A lone lysine, the only positively charged residue in the site, sits in a loop beside a patch of threonines and hydrophobic side chains. It belongs to the target, a lipocalin-like domain-containing protein from Chitinophagaceae, and the binder is a nanobody of 115 residues. Nothing here is measured: the structures are computed, and each change in binding reflects how a predictive model rates that variant's interface.

The target sequence is: MKRILLSLVIIIAFASCDTLQNASNSTGSVFTLNGQWKLNSNLPENTIVGTIVTVTPFVAEGKITLLANNSQCYRENDVKWKDIVTDKAGGFNLNNLLMTCTGGVMNYVPATIKVVNNDEIRLVGKNVAGAENTQVWMRVK

The starting nanobody is: QVQLQESGGGLVQAGGSLRLSCAVSGIPASTYNAYWYRQAPGKQRELVAIIERDGSTDYADSAKGRFTISRDNTKNTVYLQMDNLKPEDTAVYYCNAAFRLVLYWGQGTQVTVSS

The two are predicted to dock like this:
């Protein structure tokens, strides 16, 4: 994370650029969901960490283009994220694919993507156990 | 190139009114959803108002009845009329447009409401 000089914090008292410190909830002037995203964290078990989902322009979908740590029977080219639309909180709503090897049925559940910055998003929704879960996805450069 | 340019902020006494404008270039009018957000010092950015491509609107509870979002497609401009302003409305106000999975943000305009 590149830090803008503390001088913005001081504008209130010390001429600091504090508006950039609050930008941890901001993506700057432009954010695109298009591109490749690698799953960095999926606590508690970090299932499929390292998996890459690719979002292409004009298709409201993200497809698995690389699998990692996959004990859940995901397959390459599975549509991991579908029906992607912008939400009312400055992020995206979608249907997230949850797989288990025992079910055999693809299961899409509602989820929300929250934008942290240009290179980090967080997917929030229920996991296969039905518990609310947050995944951290990082942009692949 | 897509650009969003906010204007209309300033200093106003409590009970007063301001009209914010967001001039949009680089995307066609009526093809995007538009939003106004605000961020007070030390707080997270919060949604204020939404206008969707079809013209439907929605508001945060703190804005209902006092703020009106609107759009002029001939000027490709989104507005926020803010009436009966309160000191707690003091914040930087940001325009946001969403088009094809891309979120565009303006640079913000400061609104300061004094008692």
């Amino acid at each position: 994370m590149k830090r803008i000089l503390l001088s913005l914090v001081i504008i209130i008292a010390f001429a600091s650029c504090d508006t950039l410190q609050n930008a941890s909830n901001s993506t700057g002037s432009v954010f695109t969901l298009n591109g490749q995203w690698k799953l960095n964290s999926n606590l508690p078990e970090n299932t499929i960490v390292g998996t890459i989902v690719t979002v292409t322009p004009f298709v409201a979908e993200g497809k698995i283009t690389l699998l990692a740590n996959n004990s859940q029977c995901y397959r390459e080219n599975d549509v991991k994220w579908k029906d992607i639309v912008t939400d009312k909180a400055g992020g995206f709503n979608l249907n997230n694919l949850l797989m288990t090897c025992t079910g055999g049925v693809m299961n899409y559940v509602p989820a929300t993507i929250k934008v942290v910055n240009n290179d980090e998003i967080r997917l929030v929704g229920k996991n296969v156990a039905g518990a609310e879960n947050t995944q951290v996805w990082m942009r692949v450069k | 190139q897509v650009q969003l340019q906010e204007s209309g902020g300033g200093l106003v006494q409590a009970g007063g009114s301001l009209r914010l404008s967001c001039a949009v270039s680089g995307i066609p009018a009526s093809t995007y959803n538009a939003y106004w957000y605000r961020q007070a010092p030390g707080k997270q950015r919060e949604l204020v108002a939404i206008i969707e491509r079809d013209g439907s609107t929605d508001y945060a509870d703190s804005a209902k009845g006092r703020f009106t979002i609107s759009r002029d497609n001939t000027k490709n401009t989104v507005y926020l009329q803010m009436d009966n302003l309160k000191p707690e409305d003091t914040a930087v106000y940001y325009c946001n447009a969403a088009f094809r999975l891309v979120l565009y943000w303006g640079q913000g305009t400061q609104v300061t409401v004094s008692s």

Numbering runs sequentially along each chain and follows no antibody scheme. In the starting model, the target's Lys88 forms a salt bridge with the binder's Asp58 and lies against its Leu47 and Ile50. The binder's Tyr35 hydrogen-bonds to the target's Thr86 and Asp87. CDR3 runs alongside a target strand, with binder residues 101, 103 and 105 making backbone hydrogen bonds to the target's Leu33, Phe31 and Ser29, respectively. All substitutions are in the binder, and each candidate is built on and compared with the incumbent, the best design so far.

The first candidate, p.Leu101Val + p.Leu103Glu + p.Tyr104Thr, is expected to hurt binding greatly. Both CDR3 leucines rest against the target's Phe92, and the tyrosine covers its Val30. No reliable placement emerges for the variant. Shortening two side chains while bringing a charge to a hydrophobic surface plausibly explains the loss.

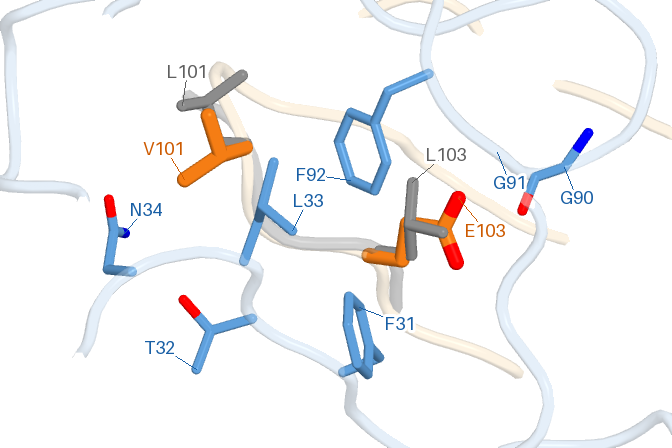
p.Leu101Val and p.Leu103Glu laid onto the earlier pose near the target's Phe31, Leu33 and Phe92, with old side chains gray, new ones orange and target residues blue. In every panel, a dashed line is a polar contact in that particular model; some don't hold up in repeat predictions, and the text doesn't count them.

With p.Ala98Gly + p.Val102Glu, the changes are again expected to hurt, though less severely. The binder's Ala98 touches the target's Thr86, and its Val102 touches the target's Thr32. The variant's pose is uncertain, but glycine removes a methyl group and loosens the backbone, while glutamate is less suited than valine to an extended strand.

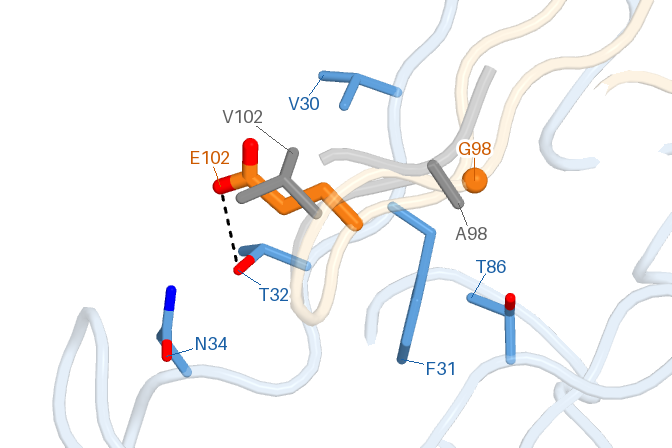
p.Val102Glu and p.Ala98Gly beside the target's Thr32, Asn34 and Thr86.

The pair p.Leu101Arg + p.Leu103Phe is expected to hurt badly, and leaves the complex without a dependable model. The binder's Leu101 normally nestles among the target's Leu33, Ile84 and Phe92, which offer arginine no countercharge. Phenylalanine keeps position 103 hydrophobic, and its own effect cannot be separated.

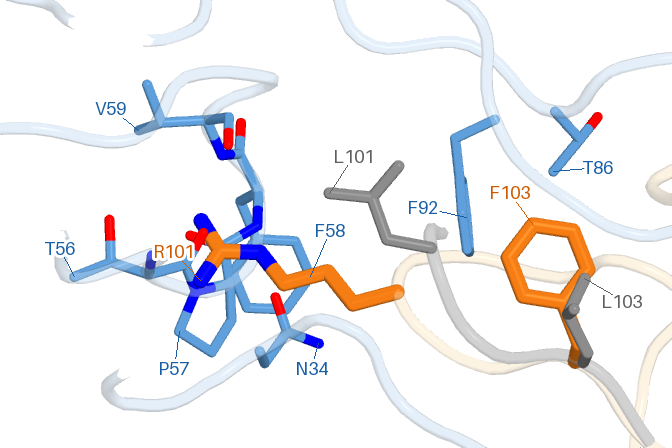
p.Leu101Arg and p.Leu103Phe laid onto the earlier pose near the target's Phe58, Thr86 and Phe92.

Next, p.Arg53Ser + p.Val102Thr is expected to help, and this candidate becomes the incumbent. Threonine keeps valine's branched shape and its contact with the target's Thr32, while adding hydrogen bonds to Thr32 and Asn34. Position 53, in CDR2, makes no lasting contact before or after. The new hydroxyl is therefore the likelier source of the gain, although neither substitution is tested alone.

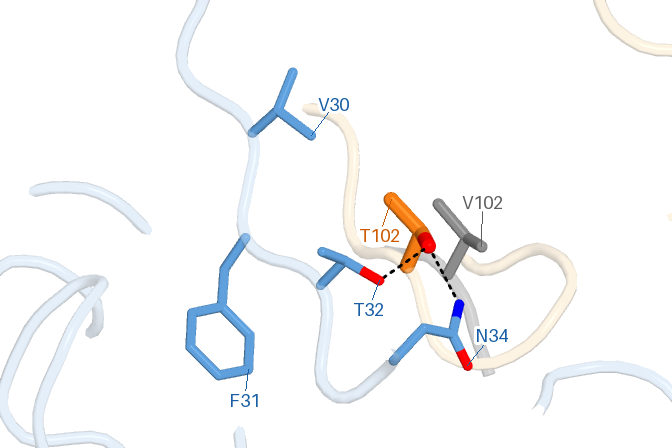
p.Val102Thr beside the target's Thr32 and Asn34.

The combination p.Leu101Arg + p.Thr102Ser + p.Leu103Ile is expected to hurt sharply. Its position on the target cannot be resolved. Serine retains the hydroxyl that faces the target's Thr32, and isoleucine stays hydrophobic, so suspicion falls mainly on the arginine, again replacing a leucine that lies against the target's Ile84 and Phe92.

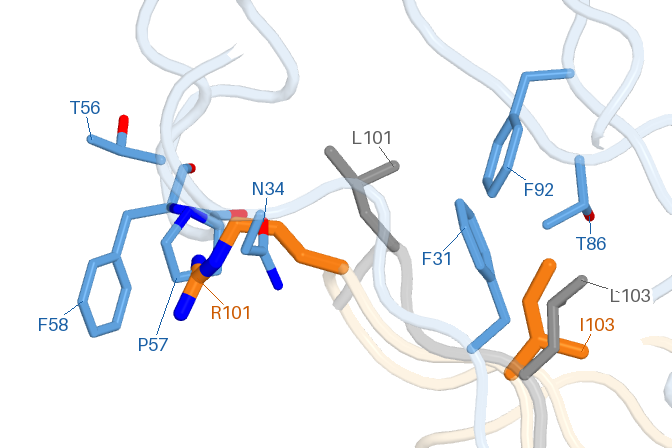
p.Leu101Arg and p.Leu103Ile laid onto the earlier pose near the target's Phe31, Phe58 and Phe92.

Together, p.Ile50Thr + p.Thr102Leu + p.Leu103Thr are expected to hurt a great deal. They reduce the nonpolar surface against the target's Lys88, remove the hydroxyl that bonds to its Thr32 and Asn34, and put a small polar residue by its Phe92. Any of these could account for the lack of a convincing complex.

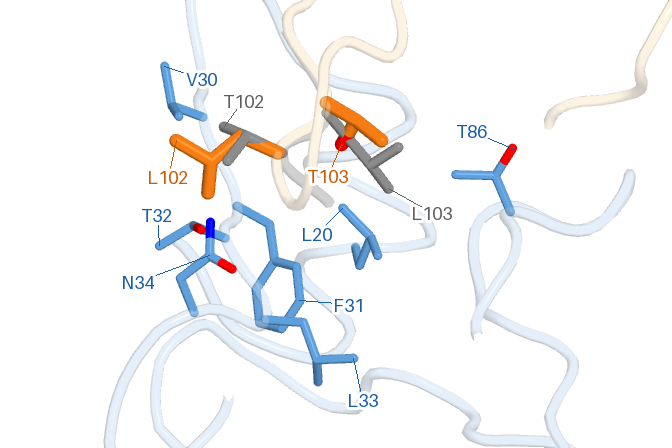
p.Leu103Thr and p.Thr102Leu laid onto the earlier pose near the target's Phe31, Thr32 and Asn34.

The candidate p.Leu101Ser + p.Leu103Asn is expected to hurt heavily. Serine and asparagine could in principle make the same backbone bonds to the target's Leu33 and Phe31, yet no trustworthy pose results. Strand pairing here seems to need the support of hydrophobic side chains over the target's Phe92.

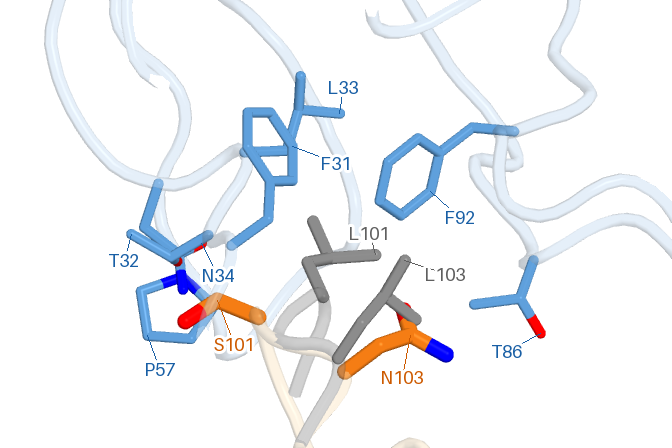
p.Leu101Ser and p.Leu103Asn laid onto the earlier pose near the target's Phe31, Leu33 and Phe92.

In CDR3 again, p.Arg100Leu + p.Thr102Trp is expected to hurt considerably. The incumbent's Arg100 lies along the target's Pro57 and Phe58, with its backbone bonded to Asn34. Leucine has less reach, and tryptophan gives up the threonine hydroxyl, but the variant is too poorly placed to show which matters.

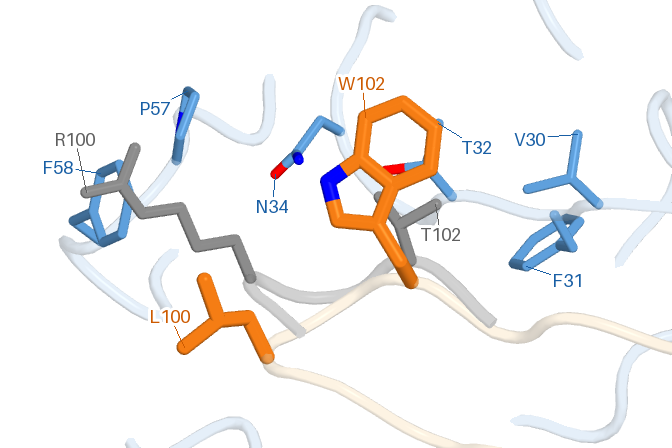
p.Thr102Trp and p.Arg100Leu near the target's Thr32, Asn34, Pro57 and Phe58.

Introducing p.Tyr35Leu + p.Leu101Arg + p.Tyr104Trp is expected to hurt severely, with no settled binding mode. Leucine in CDR1 cannot reproduce the tyrosine's hydrogen bond to the target's Thr86, and tryptophan enlarges the ring over its Val30. Arginine at binder position 101 has now fared poorly with different companions, which suggests that the hydrophobic patch rejects it.

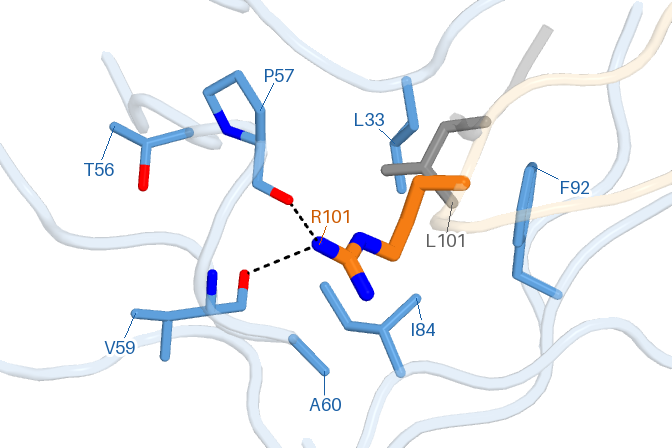
p.Leu101Arg near the target's Leu33, Ile84 and Phe92.

In CDR2, p.Glu52Lys + p.Asp58Glu is expected to help, and both substitutions pass into the new incumbent. The binder's Glu58 keeps the salt bridge to the target's Lys88, while position 52 remains without a steady partner. The nanobody shifts on the target. Glutamate's extra methylene may ease the ion pair's geometry, but the charge reversal at 52 could also contribute.

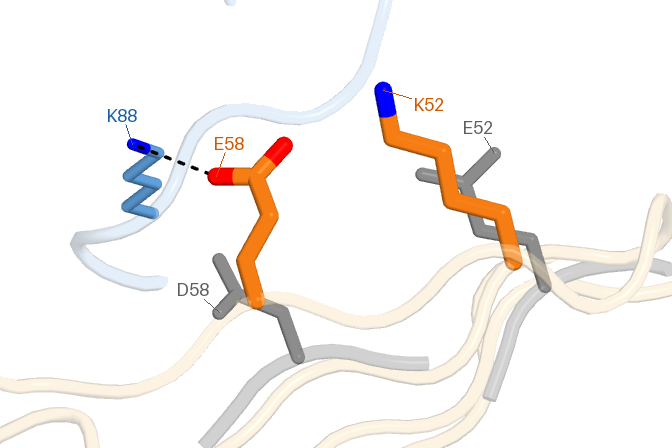
p.Asp58Glu and p.Glu52Lys with the target's Lys88.

The set p.Glu58Met + p.Arg100Pro + p.Leu101Phe is expected to hurt markedly. Methionine cannot form the salt bridge to the target's Lys88, proline constrains the backbone beside its Asn34, and phenylalanine may crowd its Ile84 and Phe92. Without a credible pose, these explanations cannot be told apart.

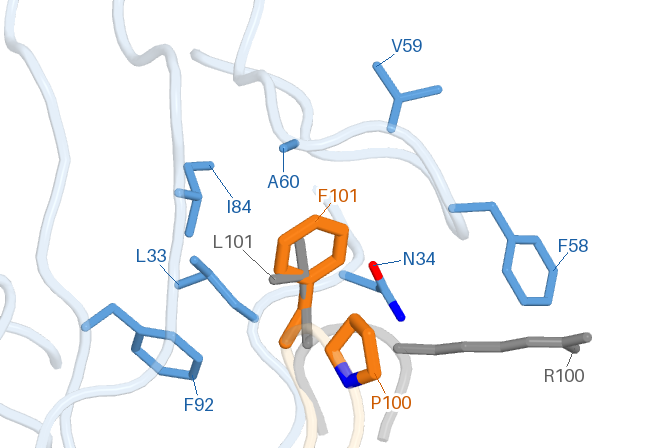
p.Leu101Phe and p.Arg100Pro near the target's Asn34, Phe58, Ile84 and Phe92.

The double substitution p.Arg100Trp + p.Thr102Trp is expected to leave binding about the same, so the incumbent stays. In a shifted pose, both indoles meet the target's Phe58, and the binder's Trp102 also covers the target's Thr32 and Asn34. Hydrogen bonds from binder positions 100, 102 and 107 disappear, while the binder's Leu101 gains a backbone bond to the target's Thr32 and contact with its Leu33. The gains apparently offset the losses, and position 102 can evidently hold a large ring in this setting.

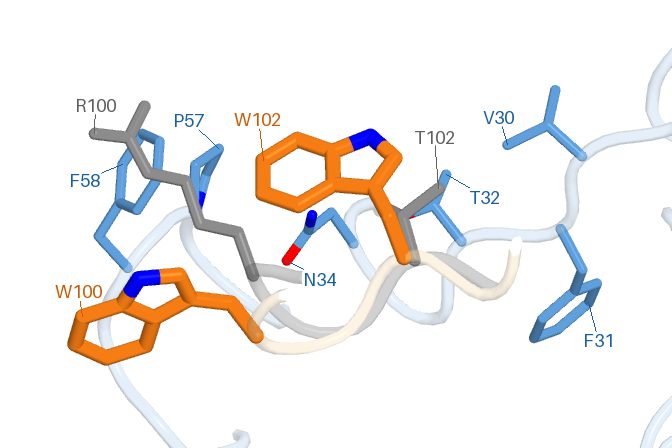
p.Thr102Trp and p.Arg100Trp beside the target's Thr32, Asn34 and Phe58.

The candidate p.Ile50Met + p.Arg100Trp + p.Leu103Ile is expected to help, and takes over as incumbent. The nanobody shifts, and its Trp100 and Phe99 both lie against the target's Phe58. The binder's Ile103 keeps the backbone bond to the target's Phe31 and touches Thr86 and Gly90 as well as Phe92, while its Leu101 gains contact with the target's Leu33. Closer hydrophobic fit probably outweighs the lost hydrogen bonds to the target's Ser26, Asn34 and Gly90. The binder's Met50 only grazes the target's Lys88, and no single substitution can claim the credit.

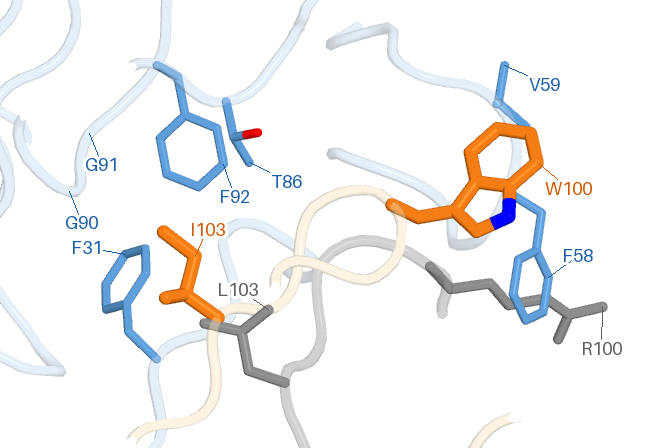
p.Leu103Ile and p.Arg100Trp among the target's Phe31, Phe58, Thr86 and Phe92.

Applying p.Tyr35Trp + p.Trp100Met is expected to hurt. Tryptophan at 35 loses the hydrogen bond to the target's Thr86 and makes only glancing contact. Methionine at 100 reaches the target's Pro57 and Phe58 and restores the backbone bond to its Asn34. However, the pose moves, drawing the binder's Phe99 and Leu101 away from the target's Phe58 and Leu33, respectively.

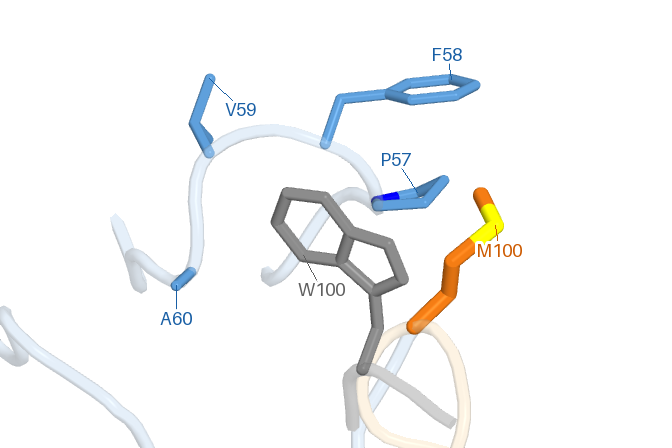
p.Trp100Met near the target's Pro57 and Phe58.

The pair p.Thr102Phe + p.Tyr104Phe is expected to hurt greatly. In the altered pose, the binder's Phe102 touches the target's Leu20, Ala23 and Thr32, and its Phe104 touches the target's Ala23, Ser26 and Val30. The side-chain hydrogen bond to Thr32 goes, although the binder's Leu101 adds one through its backbone. These contacts do not explain so large a loss, especially as a bulky residue at 102 was tolerated earlier.

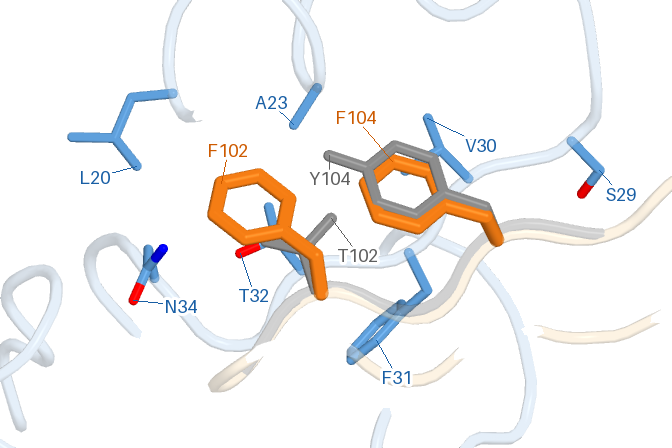
p.Thr102Phe and p.Tyr104Phe near the target's Leu20, Ala23, Val30 and Thr32, with the old binder laid onto the new pose.

With p.Ala98Thr + p.Phe99Met + p.Thr102His, the changes are expected to hurt badly, and the arrangement of the complex becomes doubtful. Threonine may be too large where alanine meets the target's Thr86. Methionine removes an aromatic partner of the target's Phe58, and histidine may not reproduce the hydrogen bond to its Thr32.

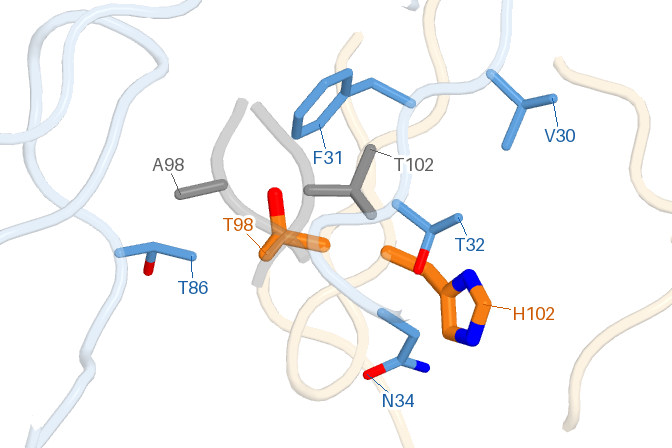
p.Thr102His and p.Ala98Thr near the target's Thr32, Asn34 and Thr86.

The candidate p.Glu58Asp + p.Trp100Met is expected to hurt. Aspartate still pairs with the target's Lys88, and methionine again makes the backbone bond to its Asn34. As the pose shifts, the binder's Phe99 leaves the target's Phe58, and its Ile103 leaves the target's Thr86. Both candidates with Met100 lose the Phe99 contact, suggesting that tryptophan helps hold the aromatic cluster together.

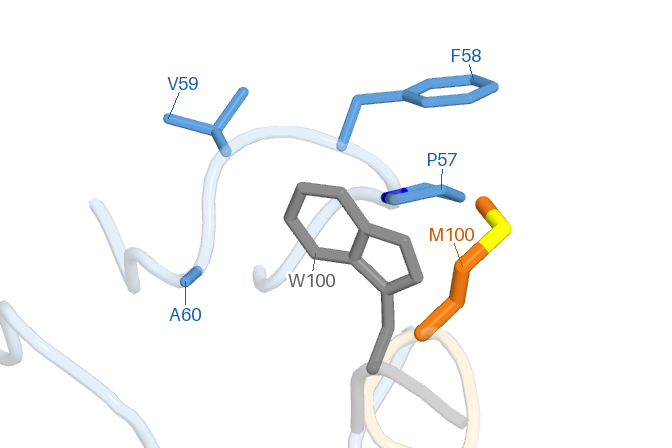
p.Trp100Met beside the target's Pro57, Phe58 and Val59.

The best design overall thus carries p.Ile50Met + p.Glu52Lys + p.Arg53Ser + p.Asp58Glu + p.Arg100Trp + p.Val102Thr + p.Leu103Ile. Its interface is modelled with confidence, and it is predicted to bind far better than the starting nanobody.

Its sequence is: QVQLQESGGGLVQAGGSLRLSCAVSGIPASTYNAYWYRQAPGKQRELVAMIKSDGSTEYADSAKGRFTISRDNTKNTVYLQMDNLKPEDTAVYYCNAAFWLTIYWGQGTQVTVSS

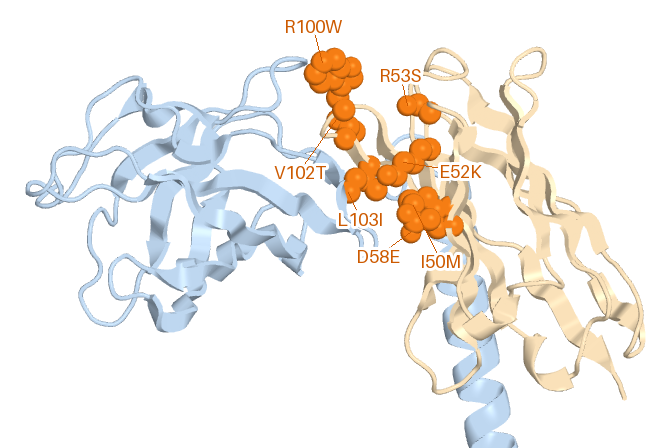
The whole final complex, with the target pale blue, the binder pale orange and the side chains that differ from the start as orange spheres.

For this target, the predictions favor a CDR3 that pairs its backbone with the target's Ser29, Phe31 and Leu33 and lays aliphatic side chains over its Phe92: leucine at binder position 101 and isoleucine or leucine at 103. Between them, threonine at 102 suits the target's polar Thr32. Phenylalanine at 99 and tryptophan at 100 provide aromatic partners for the target's Phe58, while tyrosine at 104 covers its Val30. The target's Thr86 is served by a small alanine at 98 and a hydrogen-bonding tyrosine at 35, and its Lys88 by an acidic residue at 58, glutamate in the best design.

The predictions argue most consistently against charged or polar side chains at binder positions 101 and 103. Candidates that give up Tyr35, Ala98, Tyr104 or the salt bridge also fare worse, although those changes always come with others and the evidence against each is indirect.